Mutating a nanobody against ribosomal protein uS8

The target is small ribosomal subunit protein uS8 from a Chlamydiota bacterium: MTVSDPIADLIVRIKNGIAAEHKYVDCPLSKQKVAILAVLKELGFINDYVVNEELRLVRVYLRYAAKLFVVSHDARSPCLS

The starting nanobody, numbered sequentially along its chain: QVQLVESGGGSVQAGGSLRLSCAASGNTSNIYFMGWFRQGPGKEREGVASILRRGGSTYYTDSVKGRFTISQDNAKNTIYLQMNSLKPEDTAMYFCAGLQLLRGSGNEYYLSWYWGRGTQVTVSS

In silico complex, binder last:
């Protein structure tokens, strides 16, 4: 199950979830993701996150009360817009 | 806009050591996460080590635990990766990445993810 870039995967899942107007997105659980999500929640970037240890997933509840801009500056793909 | 510049790569014999640096420049305020990722020949890019700048919490992939150490110098917006006991399997392009979280005026929130160009590490047996 390993994605090639786990933190970028989290960011992309949030970006895609917001674009699709989903209530939440799920992603594979890791300690680093949880630590990042804690910062995002504290700063108001997401509404909440919930850890599911049995399924090894974390559910991220997306926030729509604010305009969130997700921008990736990936030198490998300069033509993506 | 933030620019990330890696340095310190090179060729080394198995068992040797290298120290990578990644300096952030430009508008570097509110960078909450920085980390090292690598992509070996024919492999997918994987996370290696990272640090949450708030609190100093660190992460390491299992294959490098005990051999690699990530550290930071917040005054210089720089992170370091000390790589000891290098193995041929550590051969890869090593990339620095950073996550910037900014609030604009009103109710605007910016989540910006930056990559450097990478630095090559080659470990010969």
């Amino acid at each position: 199950m390993t994605v090639s870039d786990p933190i970028a995967d989290l960011i992309v899942r949030i970006k895609n979830g917001i674009a699709a107007e989903h209530k939440y997105v799920d992603c594979p659980l890791s300690k680093q993701k949880v630590a990042i999500l804690a910062v995002l929640k504290e700063l108001g970037f997401i509404n909440d996150y919930v850890v599911n240890e049995e399924l090894r997933l974390v559910r991220v509840y997306l926030r729509y009360a604010a305009k969130l801009f997700v921008v990736s500056h990936d030198a490998r793909s300069p033509c993506l817009s | 806009q933030v620019q990330l510049v890696e340095s310190g790569g090179g060729s080394v014999q198995a068992g040797g050591s290298l120290r990578l640096s990644c300096a952030a420049s430009g508008n570097t305020s509110n960078i909450y996460f920085m980390g090292w990722f690598r992509q070996g020949p024919g492999k997918e890019r994987e996370g290696v080590a990272s640090i949450l700048r708030r609190g100093g919490s660190t992460y390491y992939t299992d294959s490098v635990k005990g051999r690699f150490t990530i550290s930071q110098d917040n005054a210089k917006n720089t992170i370091y990766l000390q790589m000891n006991s290098l193995k041929p399997e550590d051969t890869a392009m090593y990339f620095c990445a950073g996550l910037q979280l900014l609030r604009g005026s009103g109710n605007e929130y910016y989540l910006s993810w930056y990559w450097g160009r990478g630095t090559q590490v080659t470990v010969s047996s």

All structures and binding effects here are predicted by computation, and none is measured.

1. L111P and W113L change two CDR3 residues whose backbones hydrogen-bond to a target strand. Leu111 contacts target Ile11, Leu40, Phe45 and Val70, and Trp113 contacts Ile7. Together the mutations are predicted to impair binding severely. No reliable bound structure emerges. Proline lacks the amide hydrogen needed for strand pairing, a likely problem, though losing the tryptophan may also matter.

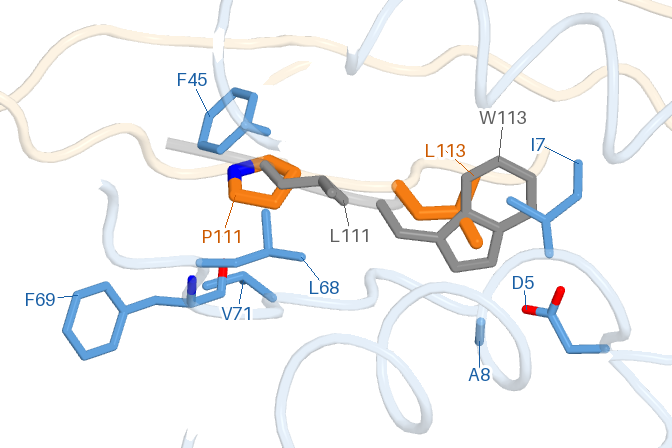
L111P and W113L near target Ile7, Phe69 and Val71, with old side chains gray, new ones orange and target residues blue. Each close-up shows one of several predicted models, with close polar atoms joined by dashes; the discussion ignores those that don't recur across predictions.

2. L52S replaces a CDR2 leucine touching target Ala35, and Y109S a CDR3 tyrosine lying against Gly44, Phe45, Ala66 and Leu68. Predicted recognition is poorer than in the parent, still the starting design. Ser52 makes no lasting contact, and Ser109 keeps only target Phe45 and its backbone bonds. Both serines are probably too small to cover these surfaces.

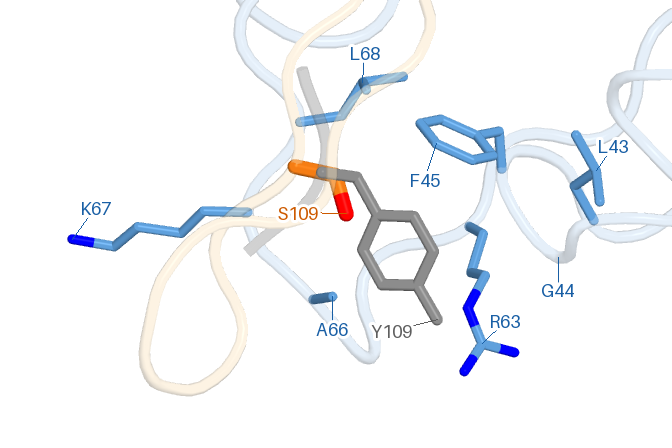
Y109S near target Gly44, Phe45, Ala66 and Leu68.

3. E108Q and Y110V alter two CDR3 residues that touch target Phe69. This binder should bind about as avidly as the parent, which is retained. Both new residues still touch Phe69, suggesting that neither the charge at 108 nor the ring at 110 is essential.

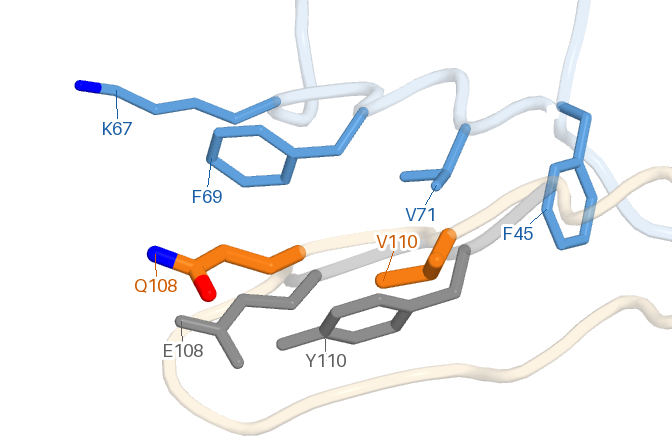
E108Q and Y110V near target Phe69 and Val71.

4. Y110R alone replaces the same tyrosine beside target Phe69. Predicted affinity holds roughly level, and the parent stays. Arg110 keeps the contact, probably through its hydrocarbon stem, and binder Arg103 now touches target Phe45.

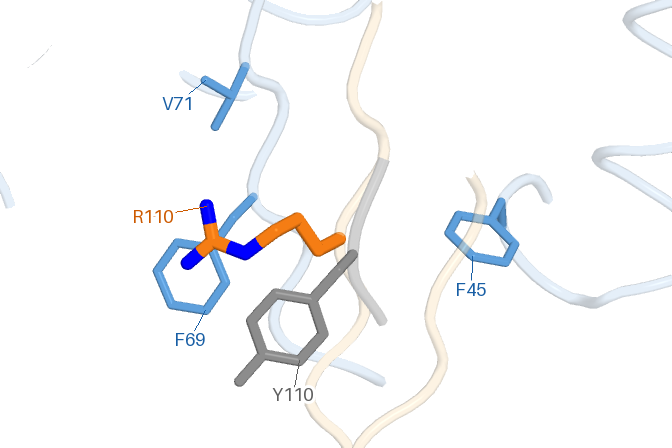
Y110R near target Phe45, Phe69 and Val71.

5. L52I and Y109R revisit the leucine at target Ala35 and the tyrosine over Gly44, Phe45, Ala66 and Leu68. The pair improves predicted binding and gives a new parent. Ile52 meets target Gln32 and Ile36. Arg109 keeps the strand pairing, lies along target Phe45 and Leu68, and hydrogen-bonds to the Leu43 backbone. Its reach may outweigh repulsion from nearby target Arg63, but either mutation could supply the gain.

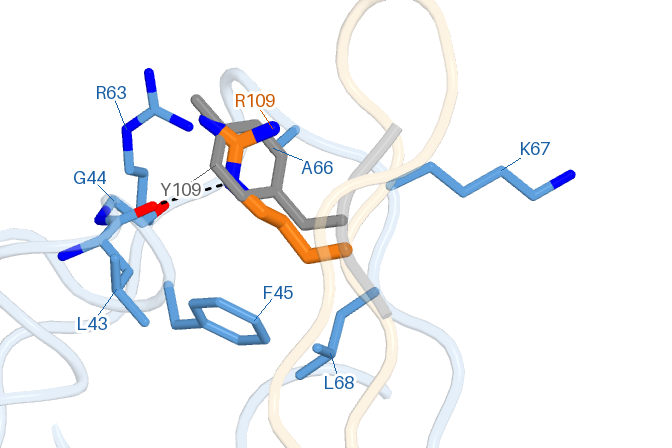
Y109R near target Leu43, Phe45, Arg63 and Leu68.

6. E108D shortens the glutamate at target Phe69, and R109D reverses the charge of the arginine spanning Leu43, Phe45 and Leu68. Modelled recognition is poorer than in the parent, so both are dropped. The binder shifts, with Asp108 still at target Phe69. Asp109 forms a salt bridge with target Arg63 but loses Leu43 and Leu68, suggesting that reach matters more here than complementary charge.

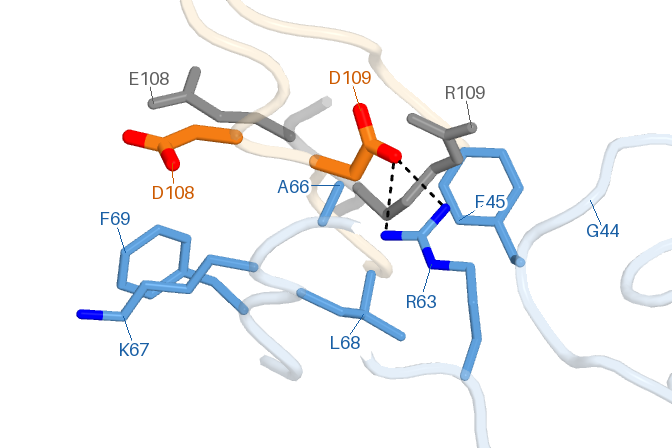
E108D and R109D near target Phe45, Arg63, Leu68 and Phe69.

7. F33Y adds a hydroxyl to the CDR1 ring touching target Ile7, and S112R lengthens a CDR3 serine that only grazes Val71 and His73. This binder should bind more avidly, and it becomes the parent. It settles differently, with Tyr33 against target Ala35 and Ile36, Arg112 against Val71, and Trp113 more extensively engaged. Better packing is a plausible cause, though neither mutation is tested alone.

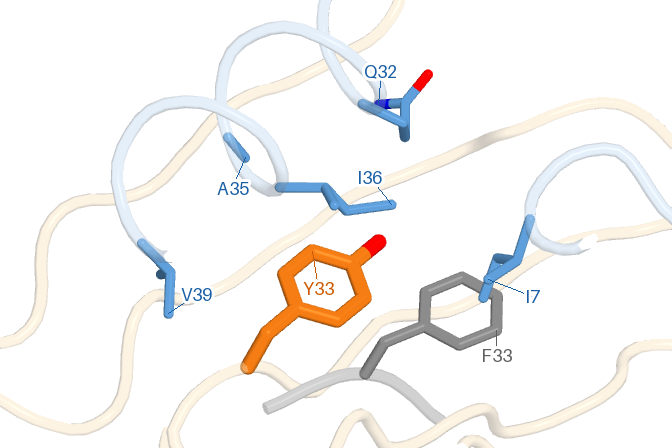
F33Y near target Ile7, Ala35 and Ile36.

8. R109N shortens the arginine now touching target Phe45 and Ala66. W113L removes an indole that hydrogen-bonds to target Asp5 and contacts Ile7, Ala8, Ile11, Val70 and Ser72. Predicted affinity falls sharply, and the parent stands. Asn109 loses target Ala66. Leu113 makes backbone bonds to the strand but loses Asp5, Ile11 and Val70, so it probably underfills the site.

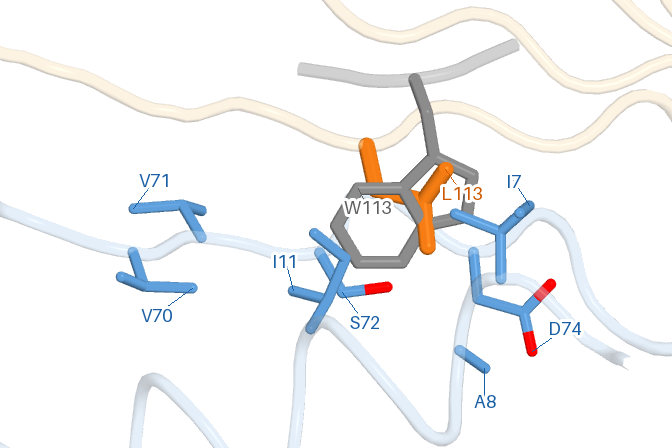
W113L near target Ile7, Ala8, Ile11 and Val70.

9. Y110W enlarges the ring at target Phe69, and W113R replaces the indole lodged among Ile7, Ala8, Ile11 and Val70. The pair greatly impairs predicted binding and is discarded. Trp110 adds target Val71. Arg113 forms a salt bridge with target Asp5 but keeps only Ile7 of those nonpolar neighbors. The charge pair seems a poor trade for the lost packing.

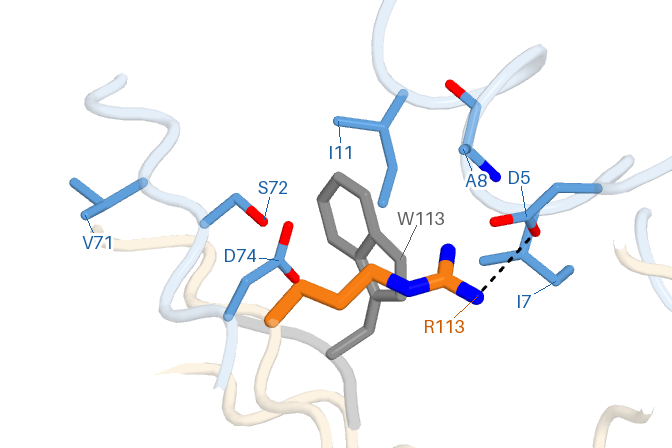
W113R near target Asp5, Ile7, Ala8 and Ile11.

10. Y59Q replaces a CDR2 tyrosine resting on target Lys31 and Ala35, and Y114R a CDR3 tyrosine against His73. Predicted recognition is far poorer, leaving the parent in place. Gln59 only brushes the target helix, Arg114 finds no stable partner, and framework Arg45 loses target Ser4 and Pro6. Either ring may help seat the binder.

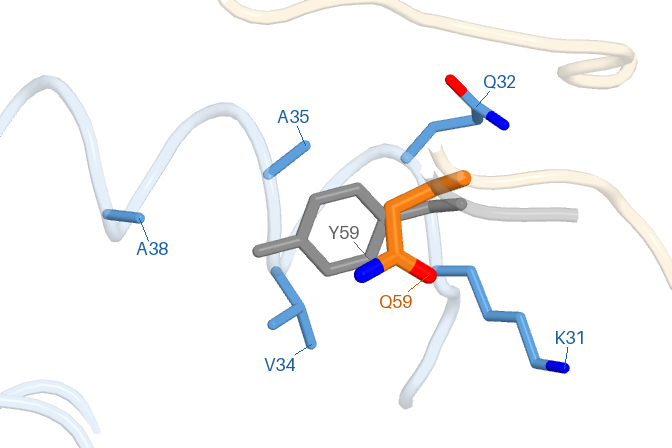
Y59Q near target Lys31, Gln32 and Ala35.

11. R109K keeps the positive charge beside target Phe45 and Ala66, while W113L again removes the indole at Asp5, Ile11 and Val70. This binder should bind much less avidly than the parent and is set aside. Lys109 preserves the arginine's packing and adds target Gly44, whereas Leu113 sheds the same contacts as in round 8. That points toward the missing tryptophan without isolating it.

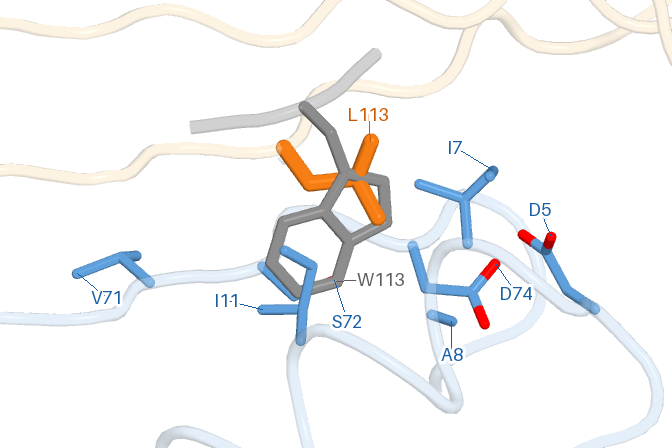
W113L near target Asp5, Ile7, Ala8 and Ile11.

12. S50G removes a CDR2 side chain that skims target Gln32 and Ala35, and Y110N replaces the ring at Phe69. Predicted affinity drops steeply, so neither is kept. Gly50 still skims Gln32 and Asn110 still touches Phe69, but the strand pairing slips: binder Leu111 now bonds to target Lys67, and Trp113 to Phe69. This changed register may explain the loss, though which mutation causes it is unclear.

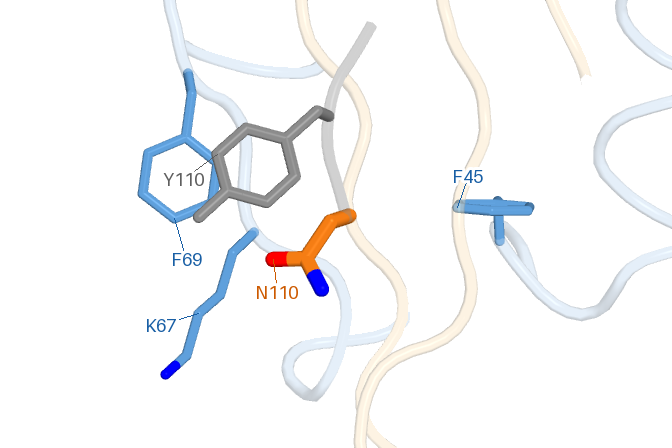
Y110N near target Phe45, Lys67 and Phe69.

13. Y33R alone replaces the tyrosine against target Ala35 and Ile36. It is predicted to impair binding severely, and the parent is kept. The complex cannot be modelled with confidence. A flexible, charged side chain probably suits this nonpolar helix face much less than a ring does.

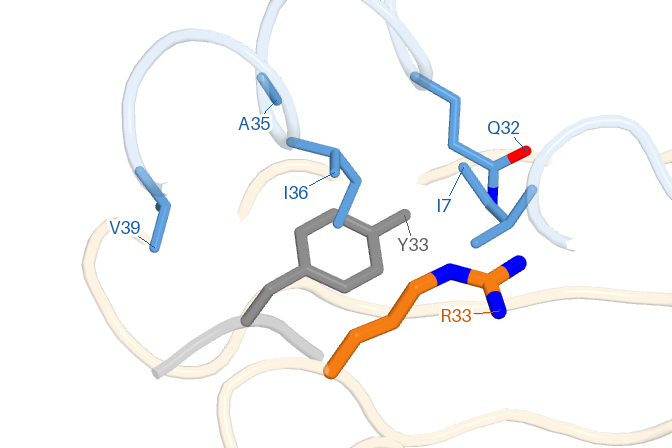
Y33R near target Ile7, Ala35 and Ile36.

14. Y59M and Y114L put nonaromatic hydrophobic residues in place of the tyrosines at target Lys31 and Ala35 and at His73. Modelled recognition is far poorer, and the parent remains. Met59 keeps both contacts and adds target Val34, but Leu114 hardly reaches His73, and framework Arg45 again loses target Ser4 and Pro6. Hydrophobicity alone appears unable to replace both rings.

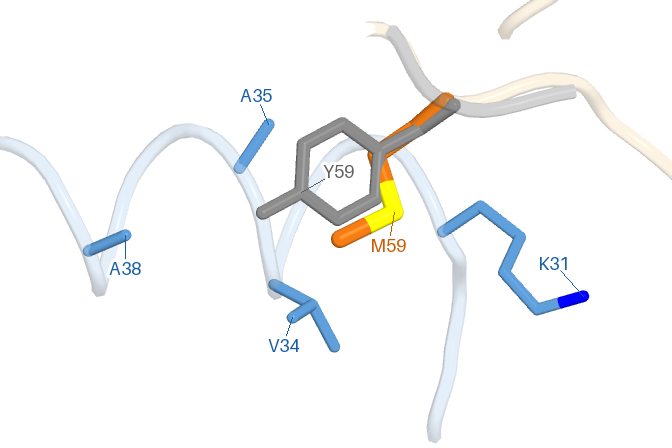
Y59M near target Lys31, Val34 and Ala35.

15. Y33N shrinks the residue on target Ala35 and Ile36, and S50Q extends the serine just within reach of Gln32 and Ala35. This binder should bind far less avidly and is not carried forward. Gln50 hydrogen-bonds to the target Gln32 backbone and touches Ile36, while Asn33 makes only glancing contacts. The new bond apparently cannot offset the lost ring.

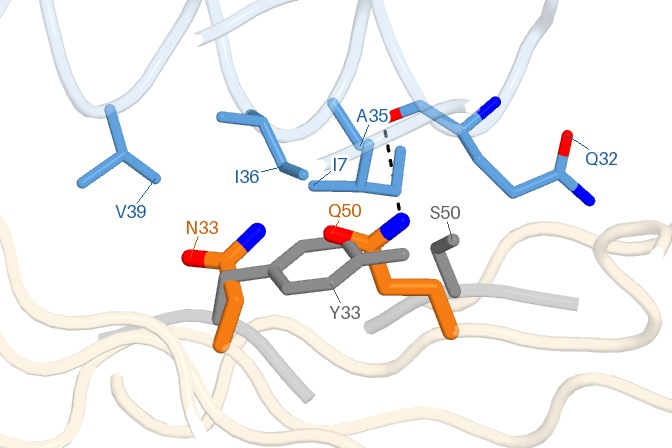
Y33N and S50Q near target Gln32, Ala35 and Ile36.

16. L102Y enlarges a CDR3 leucine at the edge of target Phe45, and Y110D replaces the ring at Phe69 with an acid. Predicted affinity falls sharply, and the parent stays. Tyr102 has no persistent contact, and Asp110 still touches Phe69. A short polar residue may suit this strand poorly, as perhaps in round 12, but the contacts do not explain so large a loss.

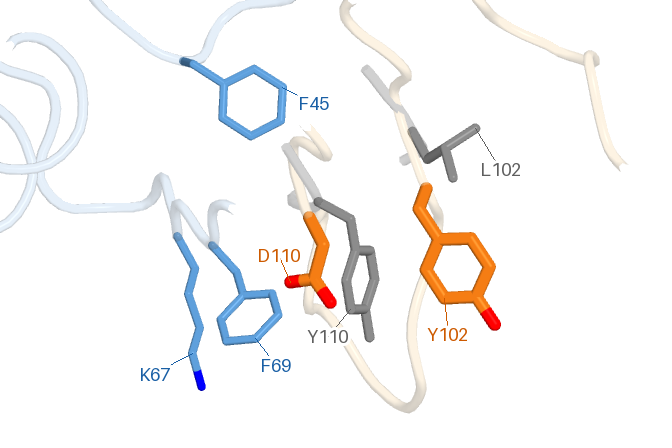
L102Y and Y110D near target Phe45, Lys67 and Phe69.

17. L111F alone enlarges the leucine among target Ile11, Leu40, Phe45 and Leu68. It improves predicted binding and is kept. Phe111 retains those contacts and the backbone bonds to target Phe69 and Val71, and adds Val70, probably filling the pocket more completely. The binder also shifts, and its Tyr33 leaves target Ala35 and Ile36 to touch Ile7 and hydrogen-bond to Asp5.

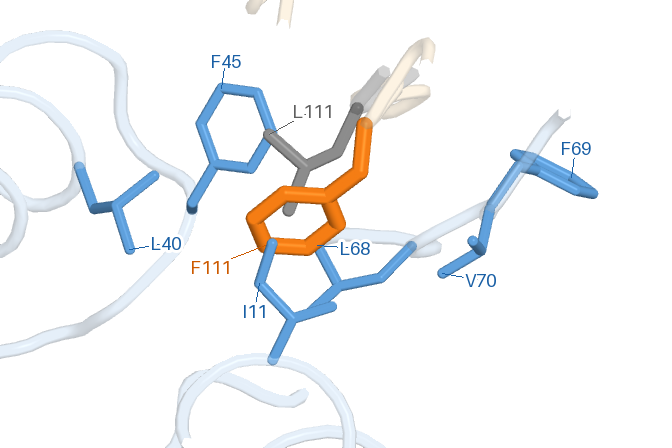
L111F near target Ile11, Leu40, Phe45, Leu68 and Val70.

The best design carries F33Y, L52I, Y109R, L111F and S112R. It is predicted to bind far better than the start, with a confidently modelled interface: QVQLVESGGGSVQAGGSLRLSCAASGNTSNIYYMGWFRQGPGKEREGVASIIRRGGSTYYTDSVKGRFTISQDNAKNTIYLQMNSLKPEDTAMYFCAGLQLLRGSGNERYFRWYWGRGTQVTVSS

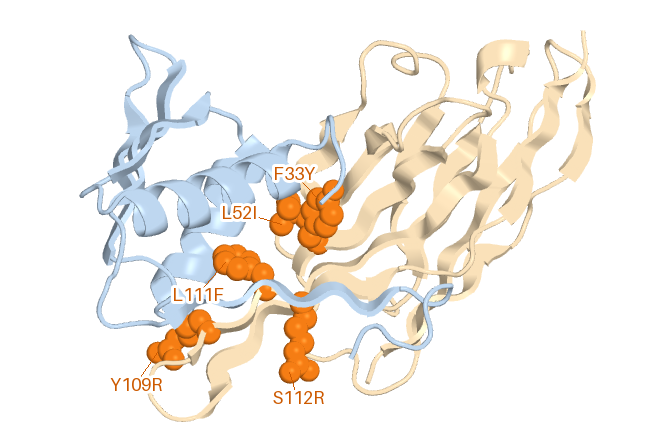
The final complex, with the target pale blue, the binder pale orange and side chains that differ from the start as orange spheres.

The predictions favor a binder whose CDR3 pairs in register with the target strand from Lys67 to His73 and lays large side chains on the adjoining nonpolar surface. Phenylalanine at binder position 111 suits the pocket of target Ile11, Leu40, Phe45, Leu68 and Val70. Tryptophan at 113 covers target Ala8 and Ile11, and every variant lacking it fares far worse, although each carries a second mutation. Position 109 appears to need a long side chain, such as arginine, that crosses target Phe45 to reach the Leu43 backbone.

Elsewhere on the binder, the models favor an aromatic ring at 33, isoleucine at 52 against the target helix, arginine at 112 as tested alongside Tyr33, and keeping the tyrosines at 59 and 114. Position 110 tolerates valine or arginine, while asparagine and aspartate appear only in much poorer pairs. The predictions argue against proline in the paired strand, arginine at 33, small polar replacements for well-packed residues, and salt bridges gained at the cost of nonpolar contact.